# Reading a nanobody interface with a RidA family protein

The target, a RidA family protein from Rhodovibrio: MERLRDPELDTGTTPLSHAVIDDRYVFVSGLVVADTPAAATALGDVATETQAVMTALATLLGRLDLSLAHVVRVTAHLRDLAEMPAFDRAYAAFFPNGQYPARTCVEVARLVGDCRVEITATARRH

The starting binder, a nanobody of 113 residues: DVQLVESGGGLVQPGGSLRLSCAASESNFGDYVMAWYRQGPGEQRELVAVIFPNGGTLYADSVKGRFTISRDNAKNMVYLLMSNLRPEDTAVYYCNRVGYGPWGQGTQVTVSS

In silico complex, binder last:
């Protein structure tokens, strides 16, 4: 079992690994835009946050020679479910031909960094 | 079964400009998040610029203000305009959908003084 810290994610001293990897699965910690390089420009808008978070997810998986096609489960936390159509439009652009992972999407009272979107993903290596 | 062909690389002096092109064969090209990546000698491939279906963009800090990504969905083309090039921009440049392989041959950019 391996624990990864992604050099492009800034979570400070928060007690987490950015990903935990076993022989079959990669468990990616919740990603919010506030922890990415795009925080200054993307924070506060659900579409731009989703774009940045999904790009960060793809970049992390790429370090492991995986792609978004390997993602089997996504949990999406939104500050406001009324924004789900905008979230879905930005999110869907990352999955060609409608090949989506399994997903749960819920409204939450608060997210770290006053973000509007958090995405947690599980990928299958093989 | 997406085929992506990169072109437009070459040898350029520091401070010069190049425009890279990426031709895609897929008919629903406008639905995808597209990106340029680069890989220098002995380095991992890194994300350079991203363009979203709505026209939004993201850039790596190392190229922000110097590179511009664009797309022409009618022609199934993605472009990277590189300005004020530096020796550290020397790499093979690849175009792809964000987070997906396989990779094409890329196009070599060499910035030498």
């Amino acid at each position: 079992m391996e624990r990864l810290r992604d050099p492009e994610l800034d979570t400070g001293t928060t007690p987490l690994s950015h990903a935990v990897i076993d022989d079959r699965y990669v468990f990616v910690s919740g990603l919010v835009v506030a922890d990415t390089p795009a925080a200054a420009t993307a924070l506060g808008d659900v579409a731009t946050e989703t774009q940045a978070v999904m790009t960060a997810l793809a970049t992390l998986l790429g370090r492991l020679d995986l792609s978004l096609a390997h993602v089997v489960r996504v949990t999406a936390h939104l500050r406001d479910l009324a924004e789900m159509p905008a979230f879905d439009r930005a999110y869907a652009a990352f999955f060609p031909n409608g090949q989506y992972p399994a997903r749960t999407c819920v409204e939450v009272a608060r997210l770290v960094g006053d973000c509007r979107v958090e995405i947690t993903a599980t990928a299958r290596r093989h | 079964d997406v085929q992506l062909v990169e072109s437009g690389g070459g040898l350029v002096q520091p401070g010069g400009s190049l425009r890279l092109s990426c031709a895609a064969s897929e008919s629903n090209f406008g639905d995808y998040v597209m990106a340029w990546y680069r890989q220098g000698p002995g380095e991992q491939r890194e994300l350079v610029a991203v363009i979203f279906p709505n026209g939004g963009t993201l850039y790596a800090d190392s190229v922000k203000g110097r590179f511009t990504i664009s797309r022409d969905n009618a022609k199934n083309m993605v472009y990277l305009l590189m300005s004020n090039l530096r020796p550290e921009d020397t790499a093979v440049y690849y175009c792809n959908r964000v987070g997906y392989g396989p990779w094409g041959q890329g196009t070599q950019v060499t910035v030498s003084s």

The site spans helical target residues, including Gln51, Thr55, Leu68, Ala69, Ala93 and Phe94, and loop residues such as Pro96. The nanobody meets it with all three binding loops, CDR1, CDR2 and CDR3. Numbering runs sequentially along each chain and follows no antibody scheme.

All the structures and binding outcomes here come from computation, and none has been measured. Each candidate carries one substitution in the binder and is compared with its parent, the best design up to that point.

## Glycines in CDR1 and CDR3

What happens on changing glycine 30 to serine? The substitution is predicted to be harmless, though it brings no gain. Neither residue makes lasting contact with the target, so this part of CDR1 seems to have room for a small polar side chain but no partner for it. The parent stays.

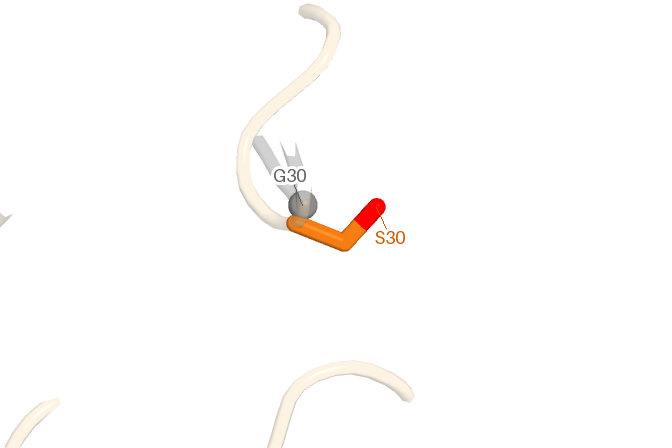
Glycine 30 to serine, with no target residue near enough to draw; close-ups show the old side chain in gray, the new one in orange and target residues in blue. Here and below, any dashes link polar atoms that lie close in one sampled model; some don't hold up in repeat predictions, and the text doesn't count them.

What about the same exchange in CDR3, glycine 99 to serine? The modelled interface is about as good as before. Gly99 forms a hydrogen bond from its backbone to that of the target's Leu68, whereas Ser99 rests against the target's Ser67 and has a backbone hydrogen bond there. One polar contact appears to stand in for another, and the glycine is kept.

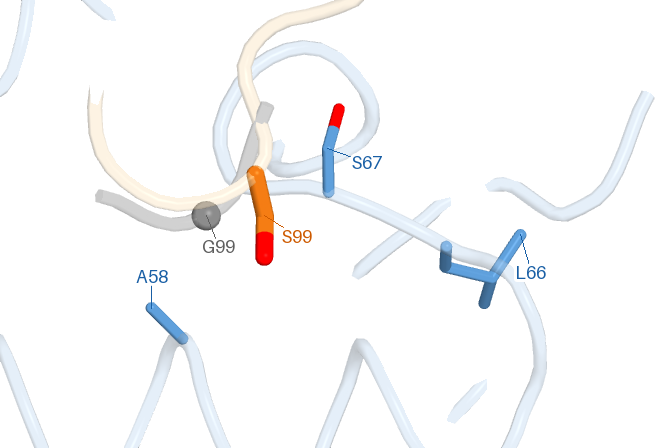
Glycine 99 to serine, shown with the target's Ala58, Leu66 and Ser67.

## The surface facing Ala93 and Phe94

How does CDR2 respond to changing valine 50 to glutamate? The substitution is predicted to be very harmful. Val50 only grazes the target's Thr55, yet with glutamate the model finds no reliable placement for the binder. A charge is costly to shield from water, which may be the difficulty so near the target's hydrophobic Phe94.

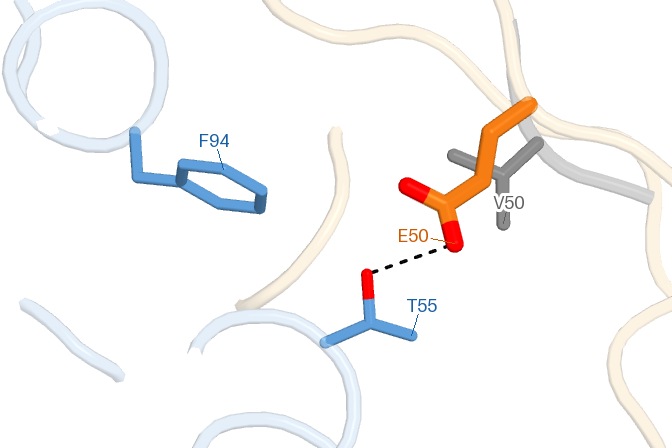
Valine 50 to glutamate, beside Thr55 and Phe94 of the target.

Is there anything to gain from changing valine 33 to tyrosine? This is expected to hurt badly. Val33 in CDR1 lies against the target's Ala93 and Phe94, and its backbone makes a hydrogen bond with that of Ala93. With tyrosine, the arrangement of the complex becomes uncertain. Backbones must come close to form such a bond, and a large ring probably holds them apart.

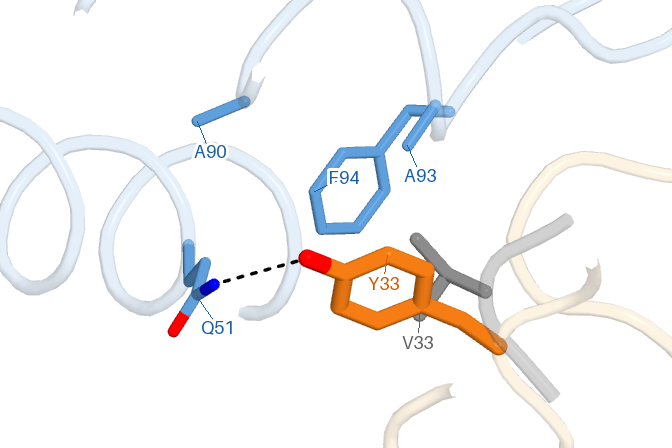
Valine 33 to tyrosine, among the target's Gln51, Ala90, Ala93 and Phe94.

What follows from changing aspartate 31 to isoleucine? The modelled interface deteriorates sharply. Asp31 in CDR1 makes only a glancing contact with the target's Ala93, but the isoleucine candidate has no dependable binding position. So light a contact does not explain so large a loss.

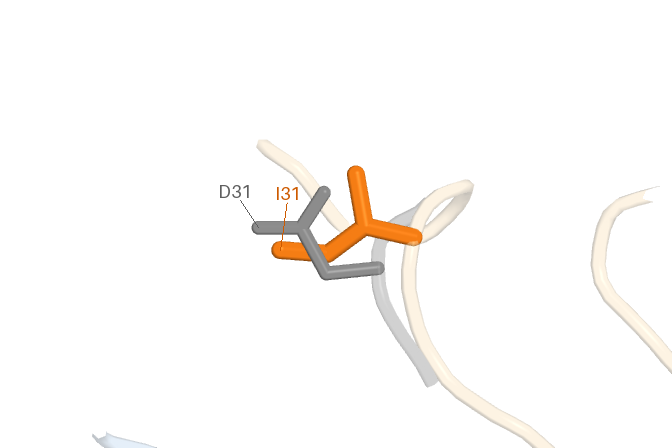
Aspartate 31 to isoleucine, with no target residue within drawing range.

What does a larger ring do, as in phenylalanine 52 to tryptophan? It is predicted to be harmful. Phe52 in CDR2 sits against the target's Gln51 and Phe94, while the tryptophan candidate cannot be placed with confidence. Both side chains are aromatic, which suggests that size and shape matter here as well as chemistry.

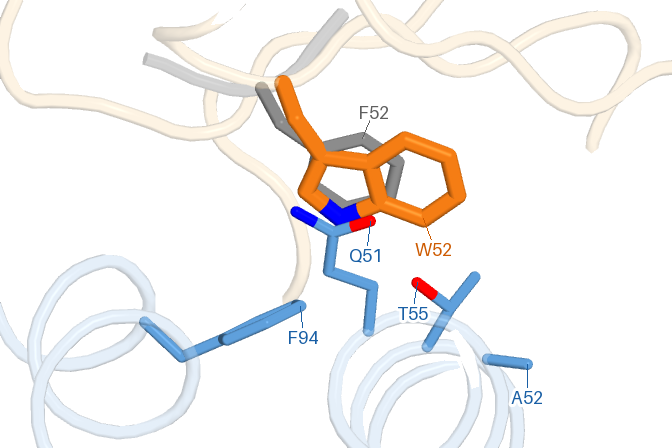
Phenylalanine 52 to tryptophan, with target residues Gln51, Ala52, Thr55 and Phe94.

How does CDR3 take valine 98 to proline? The substitution is expected to hurt a great deal. Val98 leans on the target's Phe94, and with proline the model no longer settles on a binding arrangement. Proline restricts the backbone and removes an amide hydrogen, so it may distort the loop as well as fit Phe94 poorly.

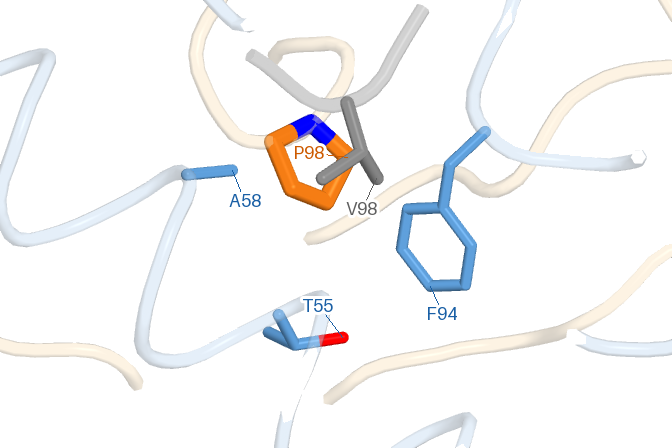
Valine 98 to proline, facing the target's Thr55, Ala58 and Phe94.

And what of valine 98 to tryptophan? This too is predicted to be very harmful. Valine's contact with the target's Phe94 gives way to a complex whose geometry is in doubt. Tryptophan is hydrophobic, but its rigid double ring is probably more than this space can hold.

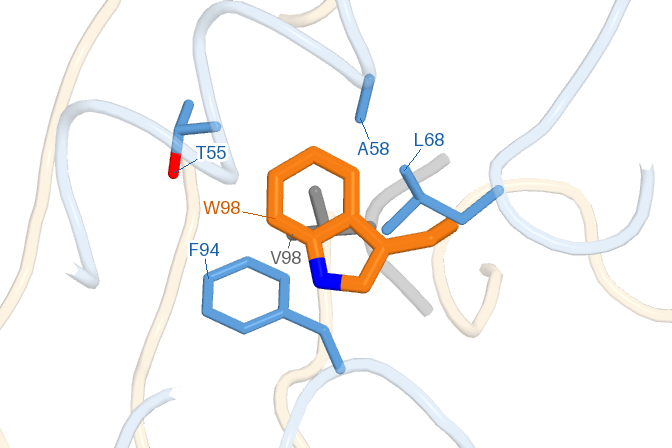
Valine 98 to tryptophan, shown with Thr55, Ala58, Leu68 and Phe94 of the target.

What is the effect of changing proline 53 to tyrosine? The modelled interface becomes much poorer. Pro53 in CDR2 rests on the target's Ala93, and the tyrosine candidate yields no trustworthy complex. A compact proline can sit close to a helix while steadying its own loop, and a long aromatic side chain may do neither. The starting design remains the parent.

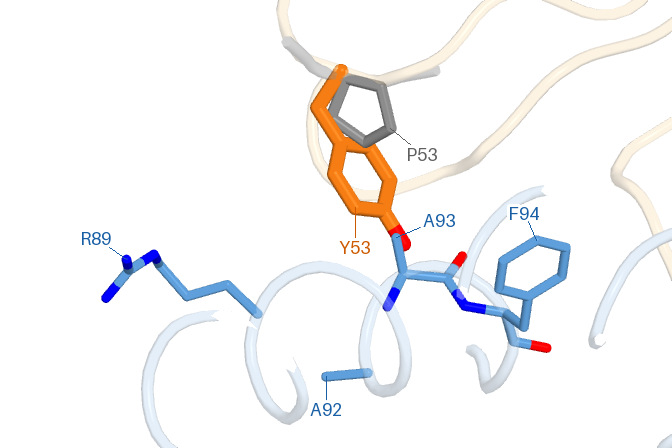
Proline 53 to tyrosine, laid onto the parent's pose near the target's Arg89, Ala92, Ala93 and Phe94.

## Along the helix that carries Thr55

What comes of changing leucine 58 to glutamate? It is expected to hurt. The binder's Leu58 brushes the target's Ala38, Ala52 and Thr55, and Glu58 brushes the same residues. The contacts alone do not account for the loss, though none of these neighbours offers a positive charge to pair with a carboxylate.

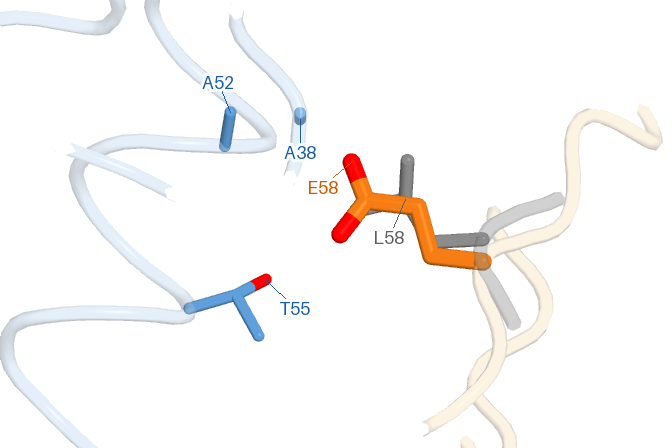
Leucine 58 to glutamate, next to the target's Ala38, Ala52 and Thr55.

How does the design fare with valine 98 to leucine? The modelled interface improves. Where valine meets the target's Phe94, leucine keeps that contact and also reaches the target's Thr55 and Ala58. One extra carbon seems to fill the available space without the bulk of tryptophan or the backbone constraint of proline. Leu98 is carried forward, and this candidate becomes the parent.

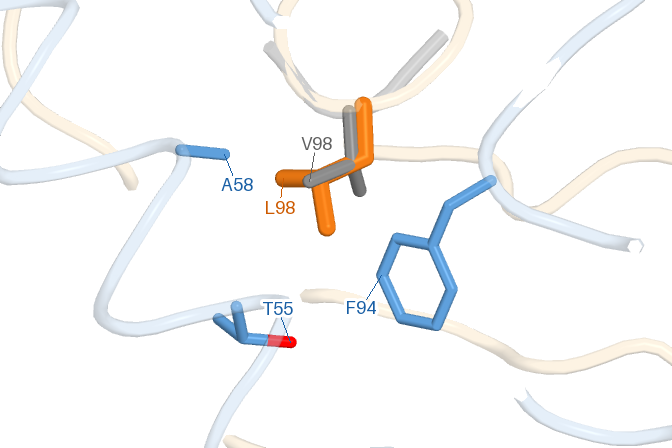
Valine 98 to leucine, with Thr55, Ala58 and Phe94 of the target.

## Position 31 and the aromatic contacts

What does changing aspartate 31 to asparagine do in this parent? The substitution is predicted to be very harmful. Aspartate's faint contact with the target's Ala93 is again replaced by an unresolved binding position. Asparagine has nearly the same shape, and both it and isoleucine lack the negative charge. The carboxylate may therefore matter, perhaps to the loop's conformation, although the contacts do not show how.

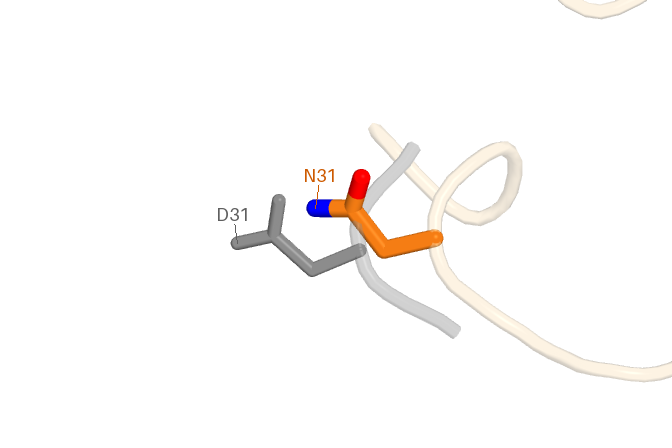
Aspartate 31 to asparagine, where no target residue lies close enough to appear.

What about a smaller ring, with phenylalanine 52 to histidine? The modelled interface deteriorates. His52 still lies against the target's Gln51 and Phe94. Elsewhere, the binder's Tyr32 gains a hydrogen bond to the backbone of the target's Asn97, and its Tyr100 gains one to the backbone of Ala69. These additions apparently do not make up for a smaller, more polar ring beside Phe94.

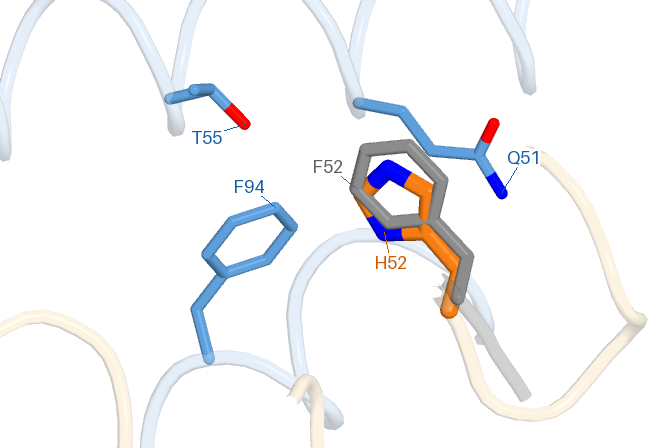
Phenylalanine 52 to histidine, beside the target's Gln51, Thr55 and Phe94.

Where does changing tyrosine 100 to arginine lead? It is expected to hurt severely. Tyr100 in CDR3 nestles against the target's Leu68, Ala69 and Pro96 and makes a hydrogen bond to the backbone of Phe94. With arginine, the binder has no reliable position on the target. Arginine can donate hydrogen bonds too, but its flexible, charged side chain is probably a poor match for these nonpolar neighbours.

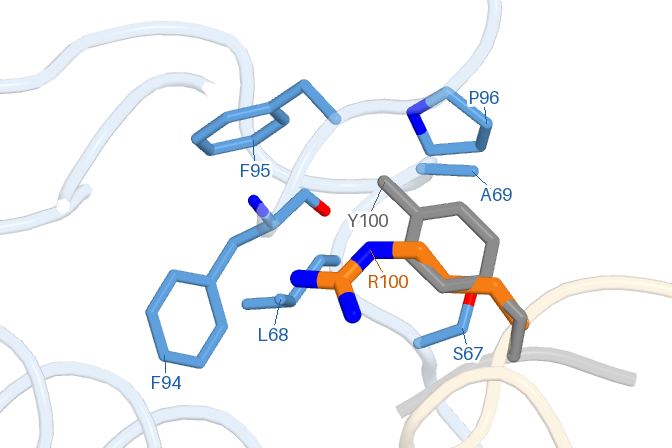
Tyrosine 100 to arginine, laid onto the parent's pose among the target's Ser67, Leu68, Ala69, Phe94, Phe95 and Pro96.

How does a branched side chain compare, as in phenylalanine 52 to isoleucine? The substitution is predicted to be harmful. Ile52 keeps the contacts with the target's Gln51 and Phe94, and the binder's Tyr32 picks up a hydrogen bond to the backbone of Asn97. However, the binder's Asn54 loses its hydrogen bond to Gln51. Isoleucine may touch the same partners without seating CDR2 as the flat ring does.

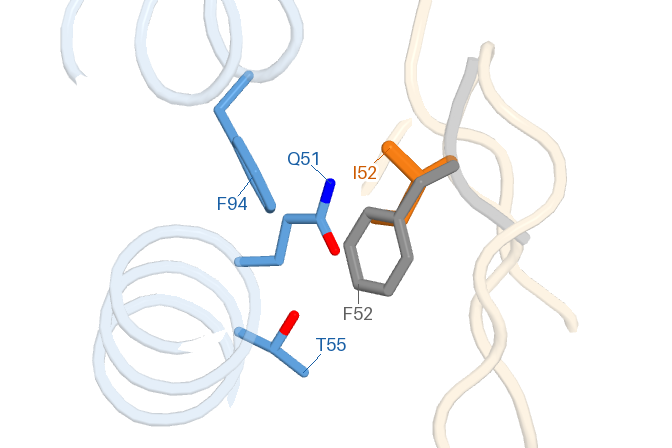
Phenylalanine 52 to isoleucine, shown with Gln51, Thr55 and Phe94 of the target.

What if the branch moves outward, with phenylalanine 52 to leucine? The modelled interface deteriorates greatly. In place of phenylalanine's contacts with the target's Gln51 and Phe94, there is no well-defined complex, and the contacts cannot tell us why leucine fares worse than isoleucine. Together, the substitutions here suggest a need for a flat, nonpolar ring of phenylalanine's size. The parent keeps Phe52.

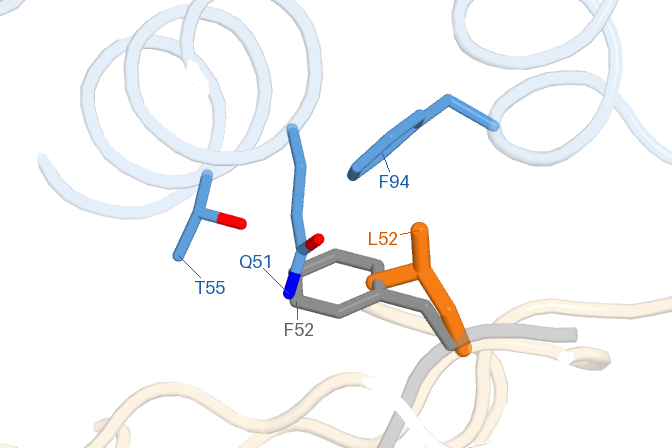
Phenylalanine 52 to leucine, with the target's Gln51, Thr55 and Phe94 alongside.

## Beside the target's Pro96, Ala93 and Ser67

What results from changing tyrosine 32 to isoleucine? The substitution is predicted to be very helpful. Both residues sit against the target's Pro96, so the gain does not come from a new partner. A compact hydrophobic side chain may fit the proline ring more snugly or favor a better shape for CDR1, but the contacts leave this open. Ile32 joins Leu98 in the new parent.

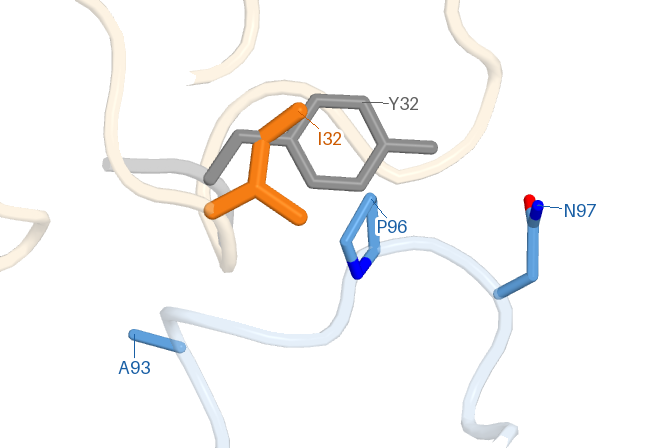
Tyrosine 32 to isoleucine, near the target's Ala93, Pro96 and Asn97.

How does this parent respond to changing proline 53 to phenylalanine? It is expected to hurt considerably. Proline rests on the target's Ala93, while phenylalanine extends to Arg89 and Ala90 as well. Touching more residues does not guarantee a better fit. As with tyrosine, the bulky ring or the loss of proline's rigidity may unsettle CDR2, and Pro53 stays.

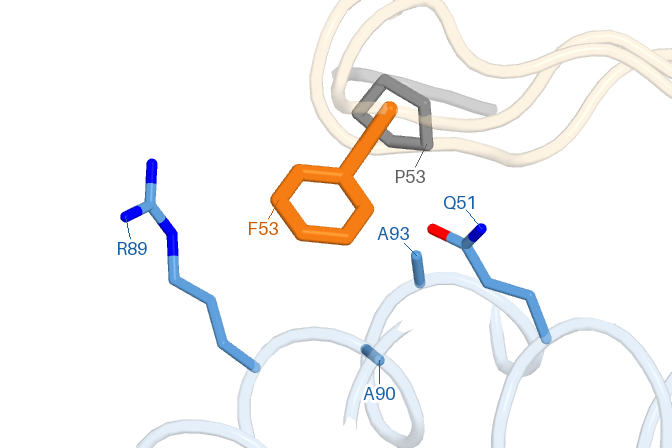
Proline 53 to phenylalanine, with target residues Gln51, Arg89, Ala90 and Ala93.

What happens on changing glycine 101 to proline? This is expected to help. Gly101 has no persistent contact with the target, and Pro101 just skims the target's Ser67. That light touch seems too little to explain the gain. More plausibly, replacing a flexible residue with a rigid one steadies CDR3 next to Tyr100. Pro101 is carried forward.

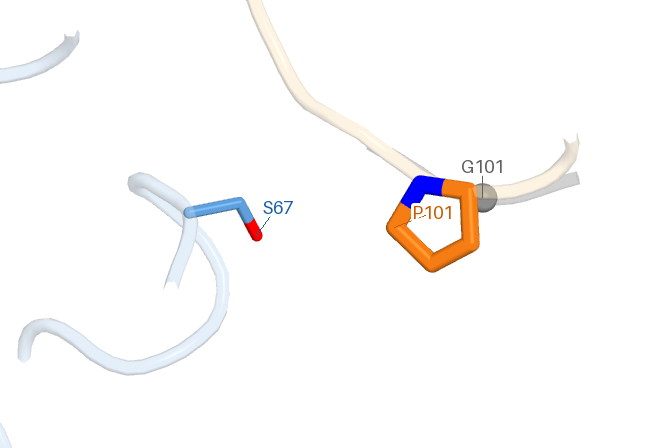
Glycine 101 to proline, beside the target's Ser67.

## The whole interface

The best design combines valine 98 to leucine, tyrosine 32 to isoleucine and glycine 101 to proline. It is predicted to bind far better than the starting design, and its interface is modelled with confidence.

Its sequence is: DVQLVESGGGLVQPGGSLRLSCAASESNFGDIVMAWYRQGPGEQRELVAVIFPNGGTLYADSVKGRFTISRDNAKNMVYLLMSNLRPEDTAVYYCNRLGYPPWGQGTQVTVSS

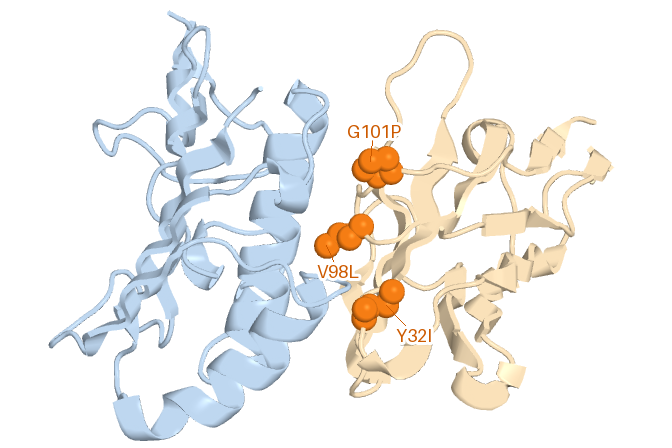
The final complex, with the target in pale blue, the binder in pale orange and the side chains that differ from the start as orange spheres.

The predictions favor a closely fitted, mostly hydrophobic surface around the target's Ala93, Phe94 and Pro96. In CDR1, that means isoleucine at 32 against Pro96 and a small valine at 33, whose backbone bonds to Ala93. In CDR2, it means phenylalanine at 52 against Gln51 and Phe94, with a compact proline at 53 on Ala93. Asn54 adds a hydrogen bond to the target's Gln51, and Leu58 rests on its Thr55.

In CDR3, the predictions favor leucine at 98, reaching the target's Ala58 and Phe94, and tyrosine at 100, which combines nonpolar contact with a hydrogen bond to the backbone of Phe94. Proline is preferred to glycine at 101, while positions 30 and 99 tolerate serine without benefit.

The changes to avoid, by the same predictions, are large aromatic rings at binder positions 33, 53 and 98, proline at 98, glutamate at 50 or 58, and arginine at 100. Phe52 is best left alone, as is Asp31, despite how little it touches the target.